Designing a minibinder against a DUF2958 domain-containing protein

How does a small helical protein grip a surface that mixes acidic side chains, aromatic rings and exposed backbone? Charged and polar groups need partners when they give up water, while rings need nonpolar cover. That was the problem posed by this site on a DUF2958 domain-containing protein.

Target sequence: MQLLTKELVKRFAKIGRQETVIDPIVVAKFFNPTGAGTWYATEYDPETKIFFGFVSIFGDENDEWGSFSLEELESYRGNFGLGIERDLYFGEKHIHEVAPQSRFK

Starting binder, 83 residues: QNAGLVPATPEEAKIFIEQIRKKLKRLRELAAKKELSGMEKEQVNTSISSVRRLMRQLNLGAPDDPEVKAILAEAKEVLKLHQ

Co-folded model of the target and the binder:
């Protein structure tokens, strides 16, 4: 599936940088349908194709804020050759609502 | 990412040092593996980015704190394992 649409790129650009915002807006949620991994993207740089957000790869103490690339998400293949998907029903939510543990990371 | 770097306060510095310590423990574990899964490679990239961000905030906020100096030195050594 297409992880990043023109509409999402425009939305990331409109919201802009959120690094100093305590409870930023999550613009897109990506997930691994065949295993571990959820990515809550709050920022995207279209020149570098790098996201910033809260990354919950194994759902454990190693969950963390960080950068991840569109290429990394698009290239991953898990069981049965399935890739990373975008949550089409996510909408937009503040990170503390969907990942309250992000406050302590 | 953000245009501004935010210096760590004294209270934040204590938290960030512990956060870096946990991330370095994981980064050492991953560096010891002969092979990494795709998700483990993603975790390395994300953790390195996160450690570098915290190091910058500590260096701006409390550069003379001996505990900050120690964790920054340790972080530099651990990050070399993933070069």
């Amino acid at each position: 599936m297409q992880l990043l649409t023109k509409e999402l790129v425009k939305r990331f650009a409109k919201i802009g940088r959120q690094e100093t915002v305590i409870d930023p807006i999550v613009v897109a949620k990506f997930f691994n349908p065949t295993g571990a991994g959820t990515w809550y993207a709050t920022e995207y740089d279209p020149e570098t194709k790098i996201f910033f957000g809260f990354v919950s790869i194994f759902g454990d103490e190693n969950d963390e804020w960080g950068s991840f690339s569109l290429e990394e998400l698009e290239s991953y293949r898990g069981n049965f050759g399935l890739g990373i998907e975008r949550d089409l029903y996510f909408g937009e939510k503040h990170i503390h609502e969907v990942a309250p543990q992000s406050r302590f990371k | 990412q953000n245009a501004g770097l935010v210096p760590a306060t004294p209270e934040e510095a204590k938290i960030f040092i512990e956060q870096i310590r946990k991330k370095l423990k994981r980064l050492r574990e991953l560096a010891a593996k002969k092979e990494l899964s795709g998700m483990e490679k993603e975790q390395v990239n994300t953790s390195i980015s996160s450690v570098r961000r915290l190091m910058r905030q500590l260096n701006l906020g409390a550069p003379d704190d001996p505990e900050v100096k120690a964790i920054l030195a340790e972080a530099k050594e651990v990050l070399k394992l993933h070069q």

The binder's second helix lay along the target's strands, with its first helix alongside. Each step changed one binder residue in the template, meaning the best design so far, and was judged against it. All structures and binding effects here were computed, and none was measured.

1. Met39Gln changed a second-helix methionine that nestled among the target's Trp39, Ile57, Phe58 and Tyr76. Predicted affinity was far lower, and the variant could not be placed reliably. A polar amide was probably a poor substitute for a greasy thioether in this hydrophobic patch.

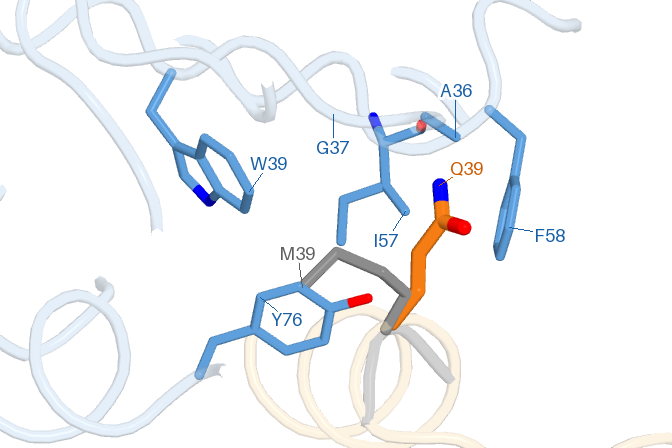
Met39Gln laid onto the template's pose, with the old side chain gray, the new one orange, and target residues including Trp39, Ile57, Phe58 and Tyr76 blue. The close-ups each come from a single predicted structure, whose polar contacts are dashed; the description keeps to bonds found in a majority of the models.

2. Glu42Asp shortened a second-helix acid that rested against the target's Glu72, like charge beside like charge. This was predicted to impair binding severely, and no dependable complex emerged. Aspartate may have given up packing reach while keeping the repulsion.

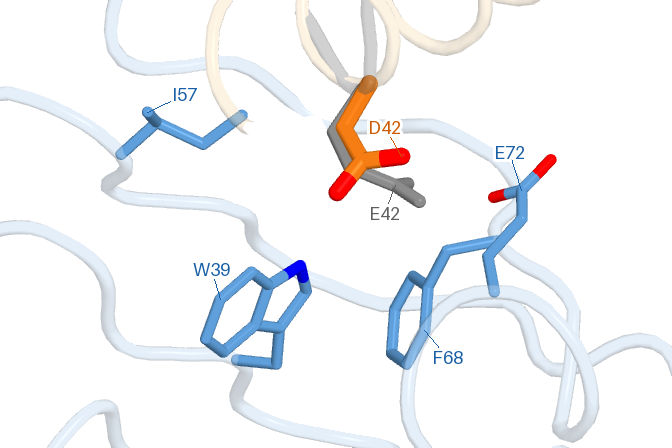
Glu42Asp laid onto the template's pose, near target Trp39, Ile57, Phe68 and Glu72.

3. On the first helix, Arg26Tyr replaced an arginine that leaned on the target's Asn62. Predicted affinity was lower, and the binder's position became uncertain. Perhaps a neutral ring suited this polar contact less well than a long, positively charged side chain.

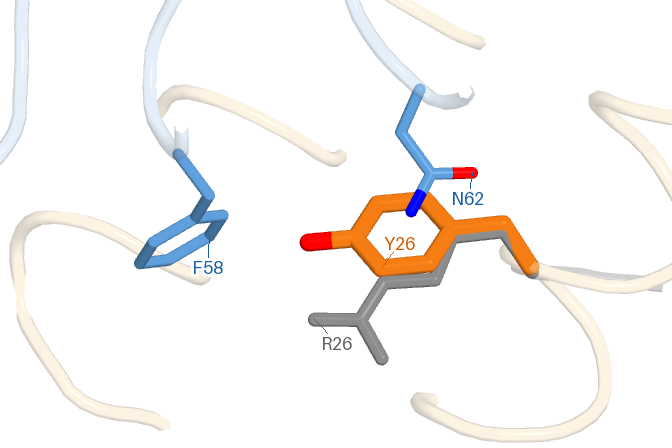
Arg26Tyr laid onto the template's pose, near target Phe58 and Asn62.

4. Ser49Gln lengthened a second-helix serine that hydrogen-bonded to the backbone of the target's Ser67. The change was predicted to impair binding greatly, leaving no trustworthy arrangement to inspect. Serine bonds at short range, and glutamine probably needed more room than the gap allowed.

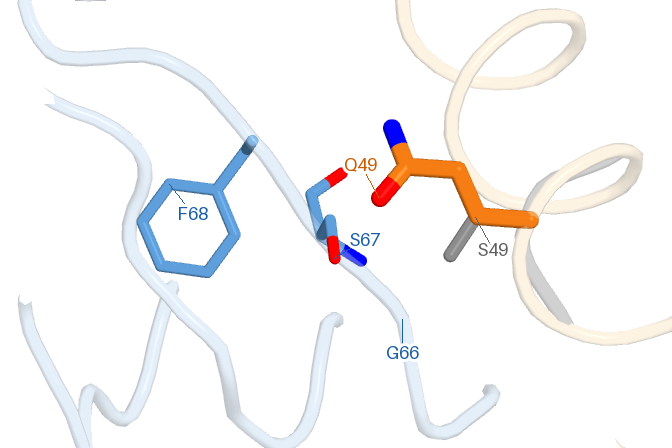
Ser49Gln laid onto the template's pose, near target Gly66, Ser67 and Phe68.

5. Lys23His exchanged a first-helix lysine that formed a salt bridge with the target's Glu64. Predicted affinity was much lower, with no clear binding mode. Histidine, shorter and mostly uncharged at neutral pH, presumably could not maintain the bridge.

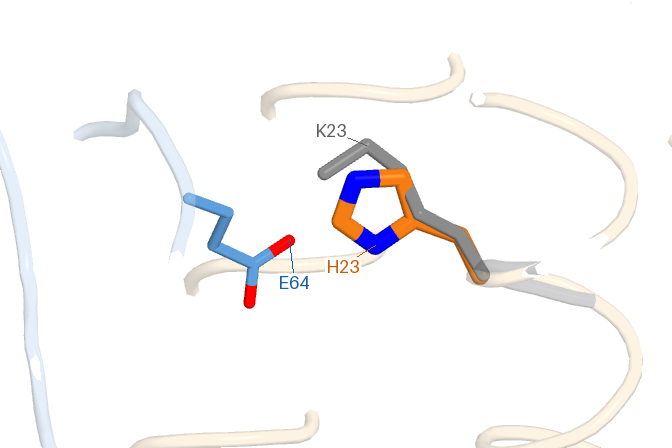
Lys23His laid onto the template's pose, near target Glu64.

6. Gly38Leu added a side chain where the second helix only grazed the target's Tyr76. Predicted affinity was about the same, so glycine stayed. The leucine did lie against that tyrosine, but the extra contact apparently added little.

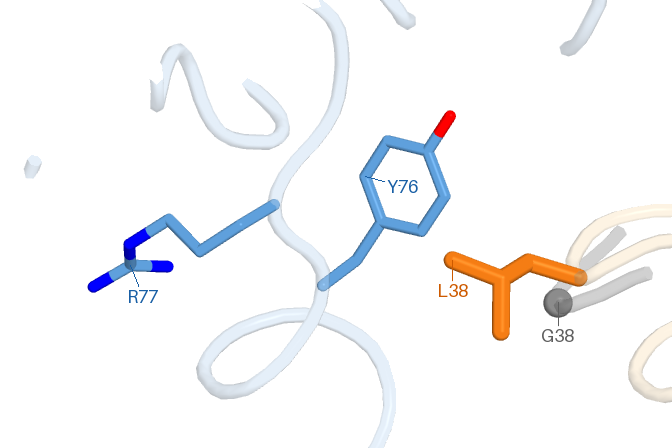
Gly38Leu beside target Tyr76 and Arg77.

7. Arg26Met returned to the arginine touching the target's Asn62. It was predicted to impair binding sharply, and the complex was left poorly defined. Since both flexible methionine and aromatic tyrosine fell short, arginine's charge or polar tip likely mattered on this acidic stretch of the target.

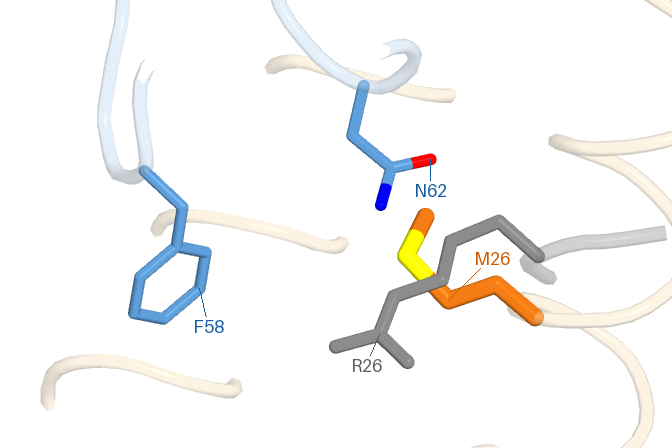
Arg26Met beside target Phe58 and Asn62.

8. Gln57Lys replaced a second-helix glutamine that had no lasting contact with the target. Predicted affinity was far higher, and this variant became the template. The lysine formed a salt bridge with the target's Glu19, as the binder's Arg53 now also did, while the binder's Gln19 lost its hydrogen bond to the backbone of target Lys105. Pairing positive charges with that acidic loop residue probably outweighed the loss.

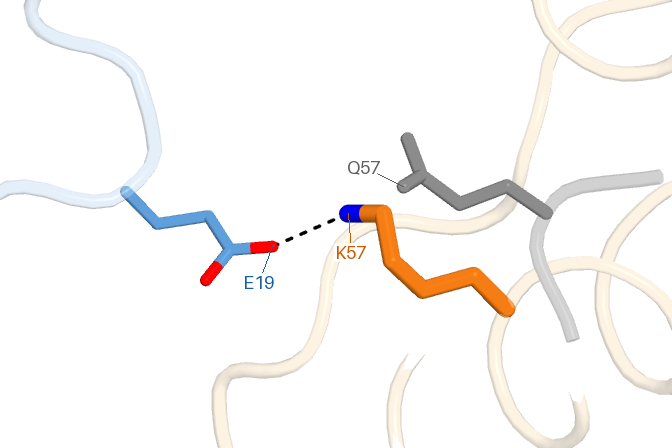
Gln57Lys beside target Glu19.

9. Arg53Tyr changed the second-helix arginine that bridged to the target's Glu19 and lay against its Phe52, close to its positively charged Arg17. Predicted affinity was far lower, and no convincing placement was found. Any aromatic packing or relief from repulsion seemingly failed to repay the lost salt bridge.

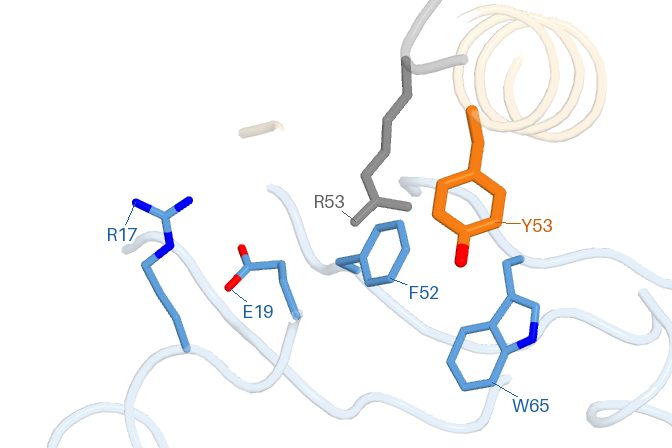
Arg53Tyr beside target Arg17, Glu19, Phe52 and Trp65.

10. Arg53Glu reversed the charge of that same arginine, amid the target's Arg17, Glu19 and Phe52. The reversal was predicted to impair binding heavily, with the geometry again unresolved. An acid would likely repel target Glu19, and both replacements pointed to a need for positive charge here.

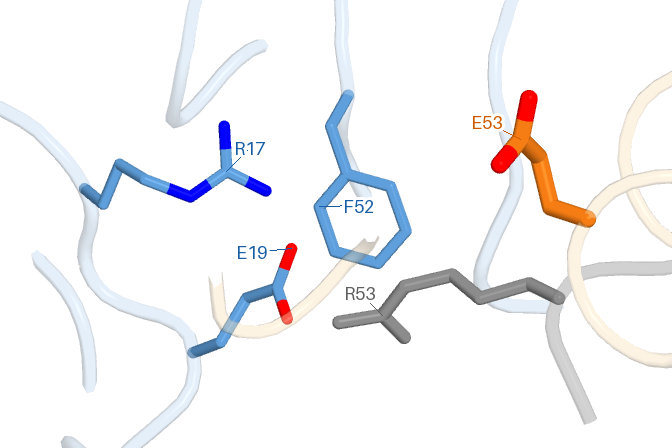
Arg53Glu beside target Arg17, Glu19 and Phe52.

11. Asn45Gln added a methylene to a second-helix amide that, in this template, just brushed the target's Glu72. Predicted affinity was much lower, and the binder had no reliable position. So light a contact did not explain so large an effect.

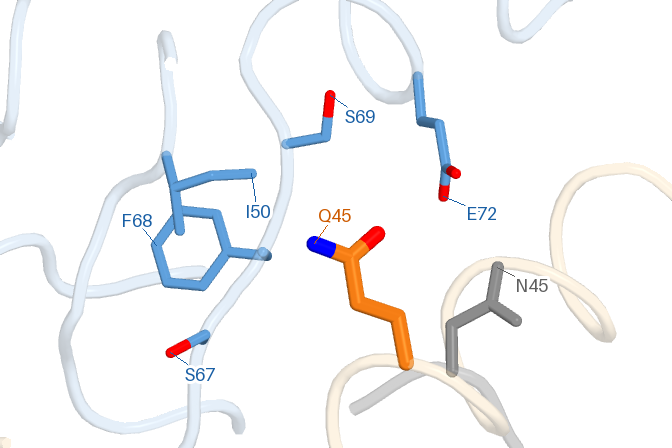
Asn45Gln beside target Ser67, Phe68, Ser69 and Glu72.

12. Glu42Met revisited the acid pressed against the target's Glu72. It was predicted to improve binding greatly, and it joined Lys57 in the template. Methionine still touched that glutamate and also reached the target's Trp39 and Tyr76. Elsewhere, binder Val6 gained a backbone hydrogen bond to target Glu19 and contact with target Thr20, and binder Ile15 met target Phe104. Set beside the aspartate result, this suggested a benefit from removing the charge while offering the rings a long nonpolar chain.

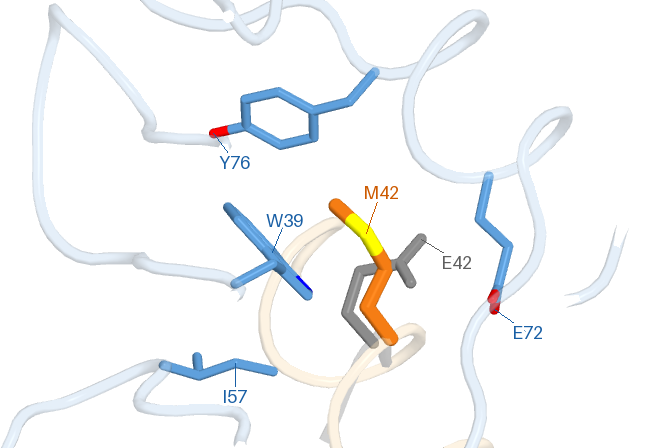
Glu42Met beside target Trp39, Ile57, Glu72 and Tyr76.

13. In the binder's N-terminal loop, Leu5Tyr replaced a leucine that scarcely met the target's Glu19. Predicted affinity was essentially unchanged, and the template stood. The backbones of binder Tyr5 and Gly4 hydrogen-bonded to that glutamate, and binder Gln1 bonded to target Ser67. However, binder Val6, Ile15 and Phe16 lost their packing against target Thr20, Phe104 and Lys105, respectively, so gains and losses may have cancelled.

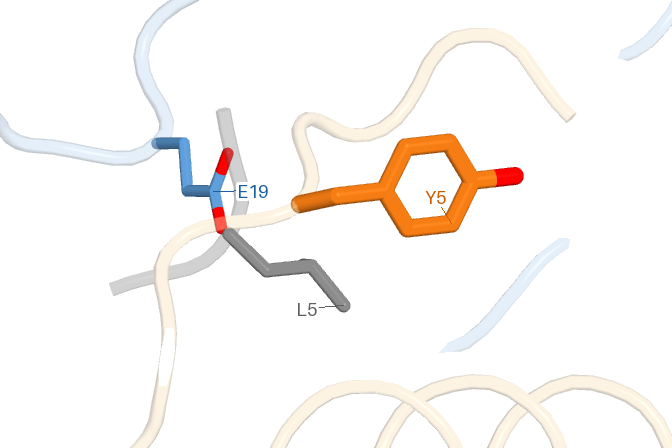
Leu5Tyr beside target Glu19.

14. Ala3Glu put an acid at a loop position whose backbone hydrogen-bonded to the target's Arg17. Predicted binding held about level, and alanine was kept. The bond persisted, presumably because it did not depend on the side chain, and no salt bridge appeared.

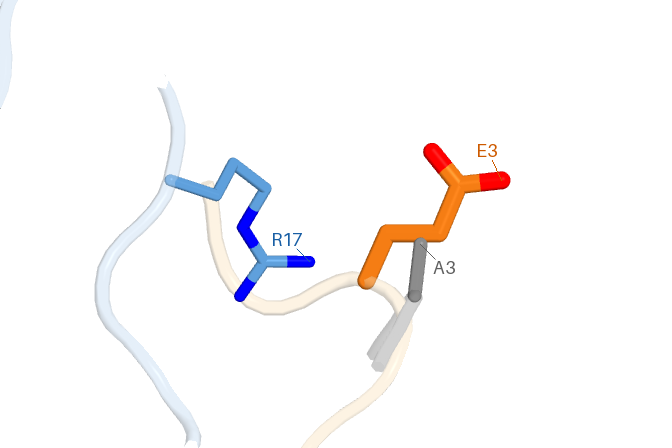
Ala3Glu beside target Arg17.

15. Phe16Tyr added a hydroxyl to a first-helix ring that sat against the target's Phe104 and Lys105. Predicted affinity was similar, and the change was not carried forward. Tyrosine made no steady contact, and binder Val6, Ile15 and Arg53 lost their packing against target Thr20, Phe104 and Lys105, respectively. Those contacts therefore seemed to contribute little.

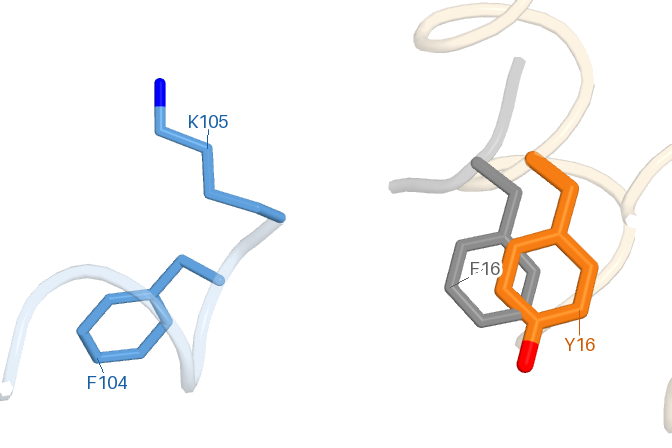
Phe16Tyr beside target Phe104 and Lys105.

16. Gln1Ser shortened the binder's first residue, which had no consistent partner on the target. It was predicted to leave binding about the same, so glutamine remained. Serine found no partner either, as might be expected of a loose chain end.

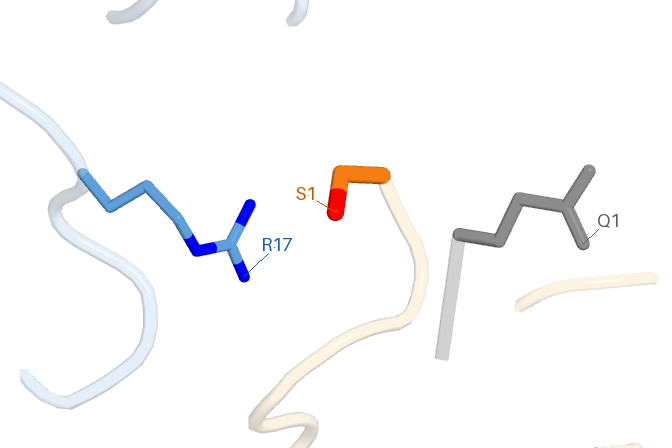
Gln1Ser with target Arg17.

17. Ile15Val trimmed a first-helix side chain that touched the target's Phe104. Predicted affinity hardly moved, and the template was retained. Valine reached the same ring, so the smaller branched side chain apparently sufficed.

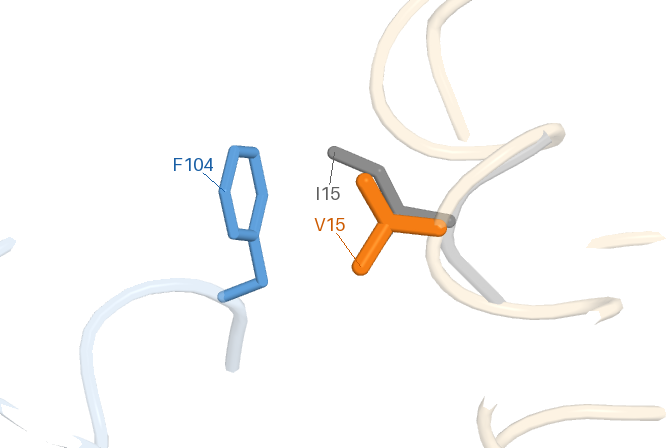
Ile15Val beside target Phe104.

The best design overall came from step 12 and carried Gln57Lys and Glu42Met. Its predicted affinity was far higher than that of the start, and its interface was modelled with confidence.

Final sequence: QNAGLVPATPEEAKIFIEQIRKKLKRLRELAAKKELSGMEKMQVNTSISSVRRLMRKLNLGAPDDPEVKAILAEAKEVLKLHQ

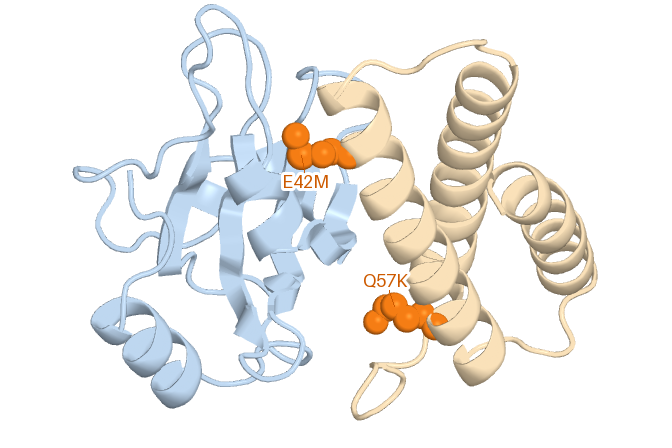
The whole final complex, with the target pale blue, the binder pale orange, and the changed side chains, Met42 and Lys57, as orange spheres.

So what did this target want from a binder? First, the predictions favored long nonpolar side chains at binder positions 39 and 42, where methionines covered the patch around target Trp39 and Tyr76. Second, they favored positive side chains: binder Lys23 for target Glu64, binder Arg53 and Lys57 for target Glu19, and binder Arg26 beside target Asn62. Third, they favored compact polar residues in the middle of the second helix, namely Asn45 and Ser49. Binder Thr46, Ser47 and Ser50 also hydrogen-bonded to the target there, though no step tested them.

The changes tried at binder positions 1, 3, 5, 15, 16 and 38 made little predicted difference, even when they added contacts. The predictions argued against a polar amide at position 39, an acid at 42, longer side chains at 45 or 49, and giving up the positive charge at 23, 26 or 53.